# Mutating a minibinder against serine acetyltransferase

The target was bacterial serine acetyltransferase: MNVYKWYKVSRVLYEWKIPFIPGFITYLIRFIFGCYIPFSARIGKRTTLGYGGLGIVIHRRAIIGDNCIINAGVTIGGTSKKNNVPKLGDKVYVGTGAKILGPVSIGNNVVIGANAVVLKDIPDNCMVVGIPAKIVKTDINIDNYL

The starting binder was: SHPKIDALQKDIHMRLFNLLKGILSEDPDEELIEIMYKETYRKMMELRKLMKENGLEKYFIPVIIRITMEVIMQLQ

Structure prediction before any mutation:
Amino acid sequence: MNVYKWYKVSRVLYEWKIPFIPGFITYLIRFIFGCYIPFSARIGKRTTLGYGGLGIVIHRRAIIGDNCIINAGVTIGGTSKKNNVPKLGDKVYVGTGAKILGPVSIGNNVVIGANAVVLKDIPDNCMVVGIPAKIVKTDINIDNYL
Amino acid sequence: SHPKIDALQKDIHMRLFNLLKGILSEDPDEELIEIMYKETYRKMMELRKLMKENGLEKYFIPVIIRITMEVIMQLQ
Repeated sequence: MNVYKWYKVSRVLYEWKIPFIPGFITYLIRFIFGCYIPFSARIGKRTTLGYGGLGIVIHRRAIIGDNCIINAGVTIGGTSKKNNVPKLGDKVYVGTGAKILGPVSIGNNVVIGANAVVLKDIPDNCMVVGIPAKIVKTDINIDNYL
Repeated sequence: SHPKIDALQKDIHMRLFNLLKGILSEDPDEELIEIMYKETYRKMMELRKLMKENGLEKYFIPVIIRITMEVIMQLQ
């Protein structure tokens, strides 16, 4: 059973404004798979939730692009305010346990190291690591890190 | 009982089943899913219009919830 696919079912029903059922699916995902993948987040095509989503927490308003890898224990969070939405581009690798916190924009083709704490915007084509996360490589080819 | 409404509910059930089955499949066909998404929604709006014309609009949301729950249980 794939958590992303059930998130997608909940997302479709939410987009059609069907009440109750999207929230119930989000609840079951939390109860059964141990992760918070809400119907209201936008999660792009072919994005993988690692280890069945175990320990992943995604903000209700988060935007995650296509072809990303979100590994176990990752938090994409922050305060839920109008201008306070975490955004990830396409082809973003988020290492196990990393925290992306607050109103930050992550570009395309980015690698975020395991347990990194991202508090600032990250441009395209780079690798960041550490607490707080800092750029350690530029002009990367993400295929070398998959 | 209203035969046109009943027939459209059955059609929506079948279309929703195929859509959700496609989303849950091992290798989802994204283009086909988008087609089924749009067609199912169009049929749902057709049902809403038909129910409104027959004084039944207040039952539209309960009917869609019932059909959706039936489909989800069938996928199990």

All structures and binding effects here were computed rather than measured, and may be mistaken.

## 1. L19→V

In the starting binder, the first template, L19 on helix 1 rested against target W16. After L19→V, the binder likely bound more loosely. Valine still touched W16, and new contacts appeared elsewhere, including a salt bridge from binder E31 to target R46. These apparently could not compensate for a shorter side chain less suited to a helix.

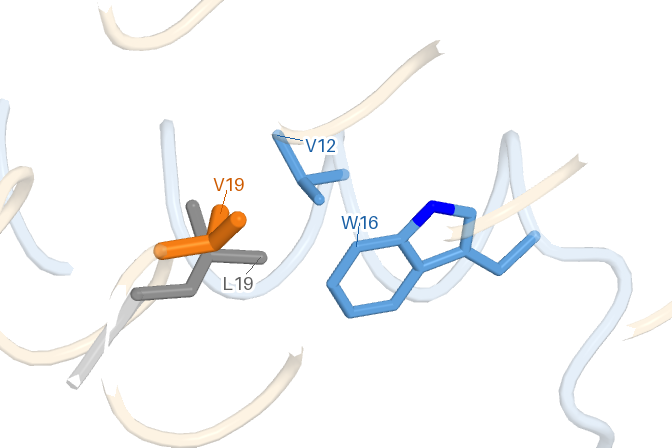
L19→V beside target V12 and W16, with the old side chain gray, the new one orange and target residues blue. The close-ups each come from a single predicted structure, whose polar contacts are dashed; a bond that most other predictions lack is treated as absent in the text.

## 2. L19→F

The same leucine, next to target W16, was replaced by an aromatic residue. When L19→F was introduced, the prediction was tighter binding. Phenylalanine reached target V12 as well as W16, probably covering that nonpolar patch more fully. Binder E30 also traded its contact with target K45 for a salt bridge to R46. This mutant became the template.

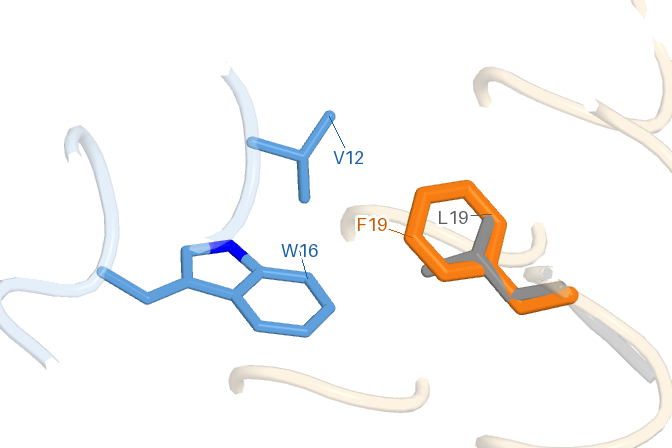
L19→F beside target V12 and W16.

## 3. L24→Y

Binder L24, at the end of helix 1, lay against target K5, W6 and V9. The complex bearing L24→Y was likely far looser than with the template. The mutant could not be placed reliably on the target, so its contacts were unknown. Tyrosine may have been too bulky or polar for this spot.

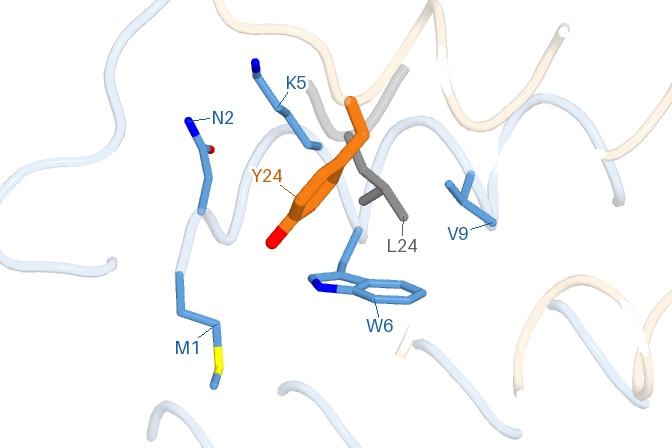
L24→Y among target M1, N2, K5, W6 and V9.

## 4. I72→W

On binder helix 3, I72 only grazed target W6, L13, I21 and I25. After I72→W, the binder showed a large predicted loss in affinity relative to the template. No dependable binding geometry emerged. Light contact need not mean spare room, and tryptophan perhaps did not fit.

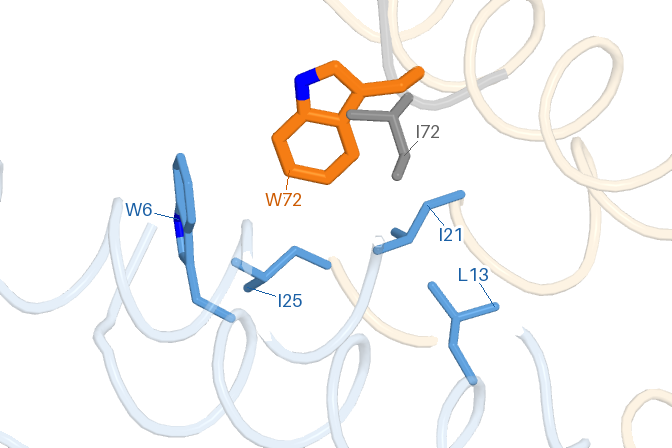
I72→W among target W6, L13, I21 and I25.

## 5. F19→M

The template's F19 covered target V12 and W16. After F19→M, the binder likely bound much more loosely. Methionine kept only W16, and binder E30 gave up its salt bridge with target R46 to return to K45. Like leucine and valine, methionine seemed unable to span the patch as the ring did.

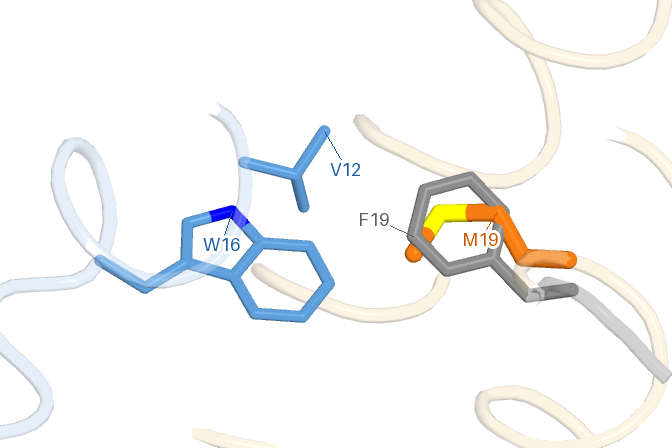
F19→M beside target V12 and W16.

## 6. M44→N

Binder M44, on helix 2, pressed against target W16. Introducing M44→N gave much looser predicted binding. Asparagine scarcely reached W16, and a new hydrogen bond to that residue from binder Y37 apparently could not replace methionine's long, nonpolar contact.

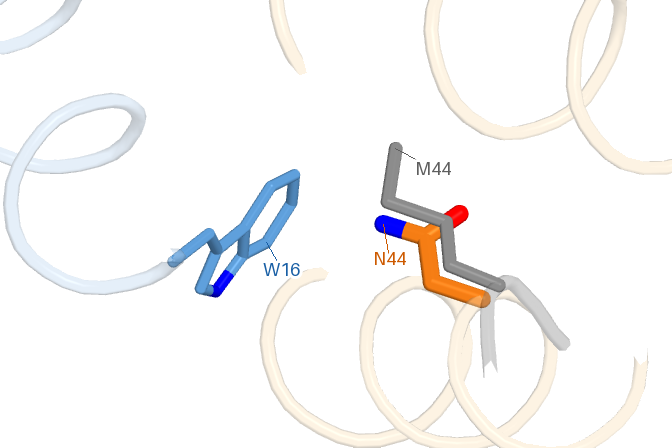
M44→N beside target W16.

## 7. L24→H

This mutation put histidine where binder L24 met target K5, W6 and V9. The complex formed with L24→H was likely much looser than with the template. Its arrangement was uncertain. Together with tyrosine, histidine suggested that this site preferred an aliphatic side chain to a flat ring with polar atoms.

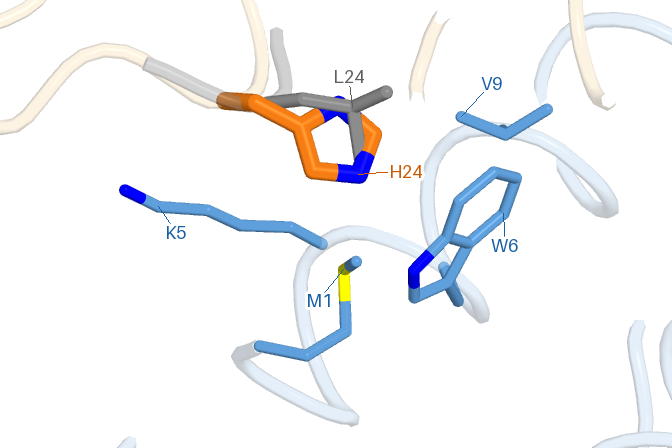
L24→H among target M1, K5, W6 and V9.

## 8. Y37→I

Y37, on binder helix 2, contacted target V12 and W16 and hydrogen-bonded to E15. After Y37→I, computed affinity fell far below the template's. Isoleucine still touched V12 and W16 but could not bond to E15, and binder L24 lost contact with target V9. Nonpolar contact alone was probably insufficient at position 37.

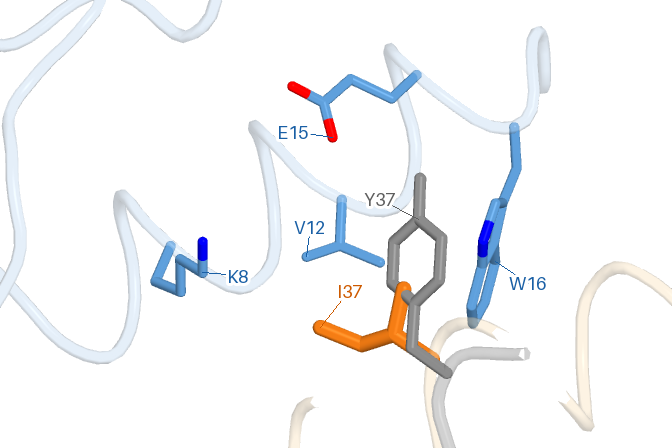
Y37→I among target K8, V12, E15 and W16.

## 9. L20→I

Binder L20, on helix 1, sat against target V9. After L20→I, the binder likely bound far more loosely. Isoleucine also touched V9, so the contacts did not explain the result. Its branch close to the backbone may have disturbed the helix or its packing.

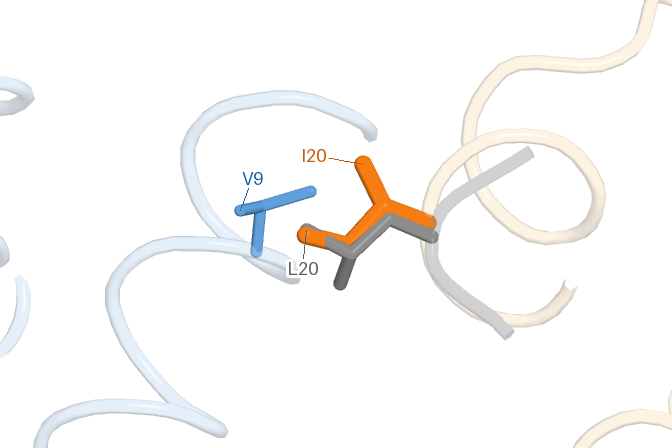
L20→I beside target V9.

## 10. Y41→V

Y41, on binder helix 2, leaned on target W16. With Y41→V introduced, the prediction was much looser binding. No trustworthy model of the complex resulted. Valine was possibly too short to cover W16 and had no polar group to engage it otherwise.

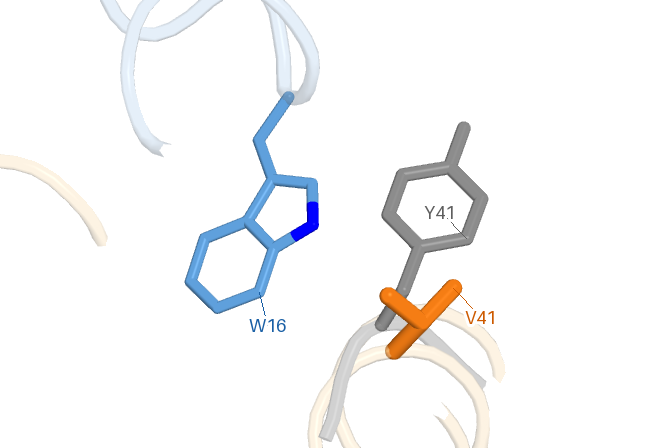
Y41→V beside target W16.

## 11. I23→S

Binder I23, on helix 1, nestled against target K8 and V9. The complex bearing I23→S was likely far looser than with the template. The binder's placement was unresolved. Small, polar serine presumably gave up the hydrophobic contact with V9 and the hydrocarbon stem of K8.

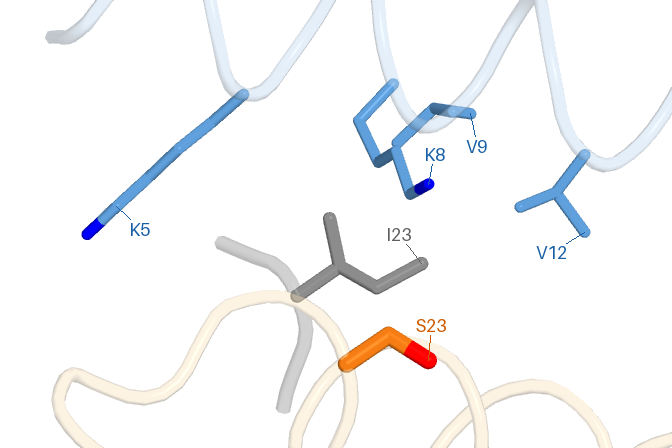
I23→S among target K5, K8, V9 and V12.

## 12. Y41→D

Here an acidic residue replaced binder Y41 alongside target W16. After Y41→D, the binder showed a predicted loss in affinity relative to the template. Aspartate touched W16 and hydrogen-bonded to it, while binder Y37 lost its bond to target E15. The new bond may explain why aspartate cost less than valine had.

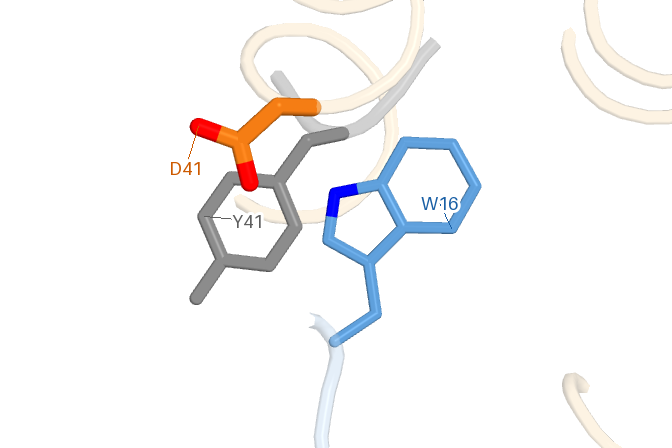
Y41→D beside target W16.

## 13. I65→F

I65, on binder helix 3, met P19 and F20 in a target loop. After I65→F, the binder likely bound much more loosely. The ring kept target F20 but exchanged P19 for I21, suggesting that it could not sit against the loop as isoleucine had.

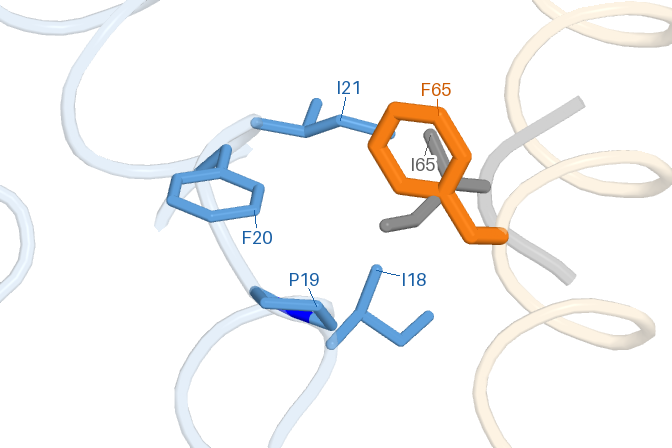
I65→F among target I18, P19, F20 and I21.

## 14. Y37→F

This mutation removed only the hydroxyl of binder Y37, which touched target V12 and W16 and bonded to E15. Introducing Y37→F gave far looser predicted binding. No reliable structure was available to inspect, but both phenylalanine and isoleucine lacked the hydroxyl, pointing to the E15 hydrogen bond as important.

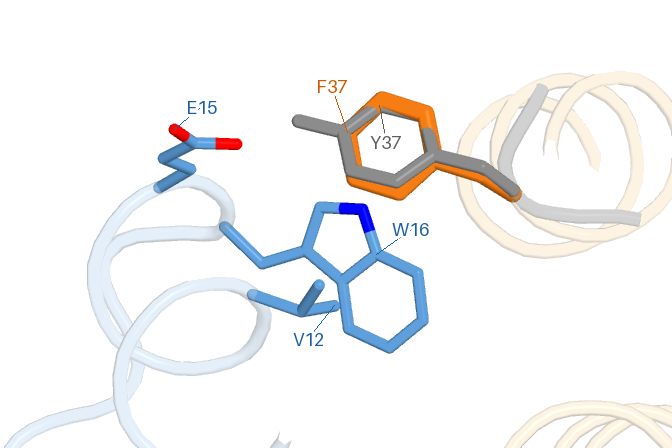
Y37→F among target V12, E15 and W16.

## 15. L16→D

Binder L16, on helix 1, flanked target W16. The complex formed with L16→D was likely much looser than with the template. How this mutant would sit remained unclear. A charge among the nonpolar side chains around W16 would probably have been costly to bury.

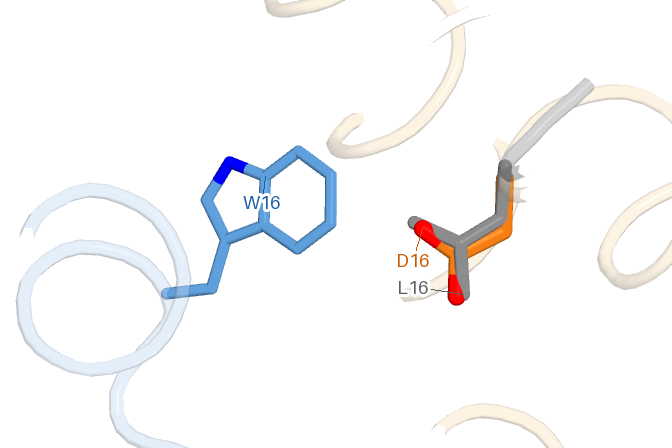
L16→D beside target W16.

## 16. L20→F

Phenylalanine replaced binder L20, whose partner was target V9. After L20→F, the binder showed a predicted gain in affinity over the template. The ring kept V9 and extended to target L13, probably burying nonpolar surface that neither leucine nor isoleucine reached. This mutant, still carrying L19→F, became the template.

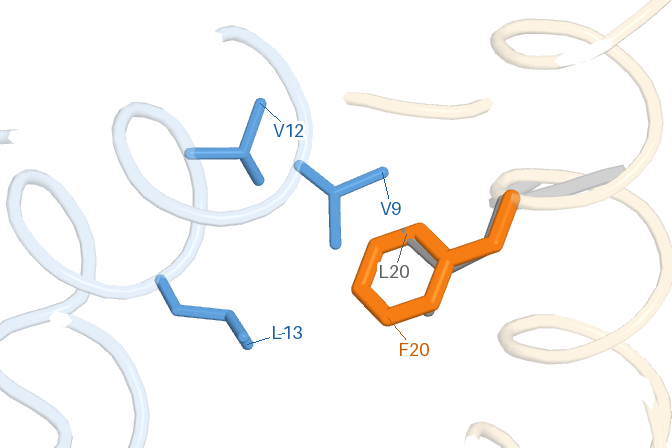
L20→F among target V9, V12 and L13.

## 17. E30→Y

E30, on binder helix 2, lay against R46 in a target loop and formed a salt bridge with it. After E30→Y, the binder likely bound far more loosely. Tyrosine still touched R46, so the missing negative charge was the probable cause.

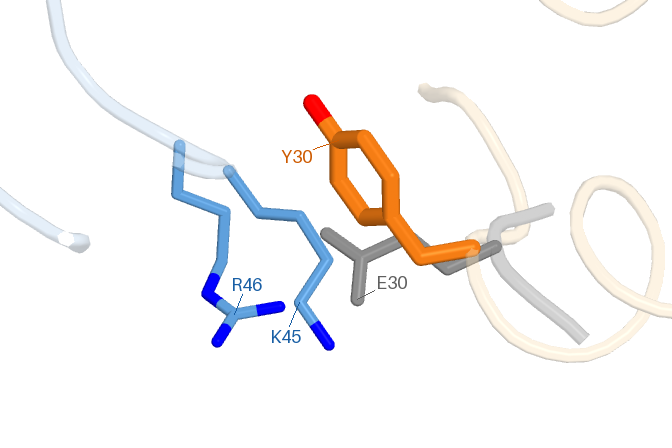
E30→Y beside target K45 and R46.

## What the predictions favored

The best design was L19→F + L20→F, predicted to bind far more tightly than the start, with a confidently modelled interface.

Its sequence was: SHPKIDALQKDIHMRLFNFFKGILSEDPDEELIEIMYKETYRKMMELRKLMKENGLEKYFIPVIIRITMEVIMQLQ

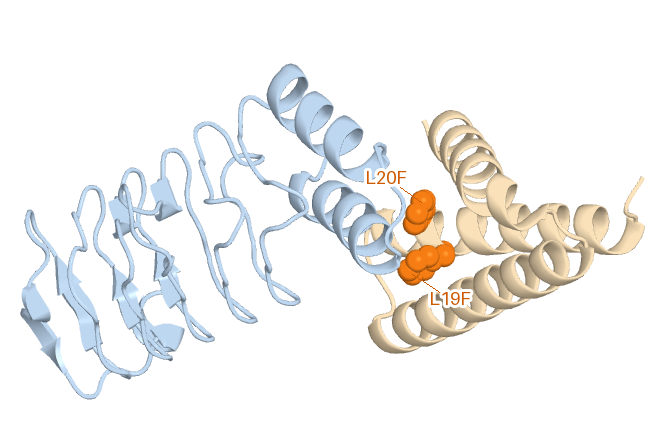
The final complex, with the target pale blue, the binder pale orange and the L19→F + L20→F side chains as orange spheres.

The predictions favored broad hydrophobic cover of the target helix bearing V9, V12, L13 and W16. Phenylalanine did best at binder positions 19 and 20, where each ring kept the old contact and reached a neighboring residue. Binder L16, Y41 and M44 surrounded target W16, while aliphatic I23 and L24 covered the region near target V9, and I65 met the target loop. Two polar features also appeared to matter: the hydroxyl of binder Y37 for target E15, and the charge of binder E30 for target R46.

The predictions disfavored short polar replacements at binder positions 16, 23, 41 and 44, and β-branched ones at 19, 20, 37 and 41. Added bulk was no general remedy either, since the rings tried at 24, 30, 65 and 72 all sharply lowered predicted affinity.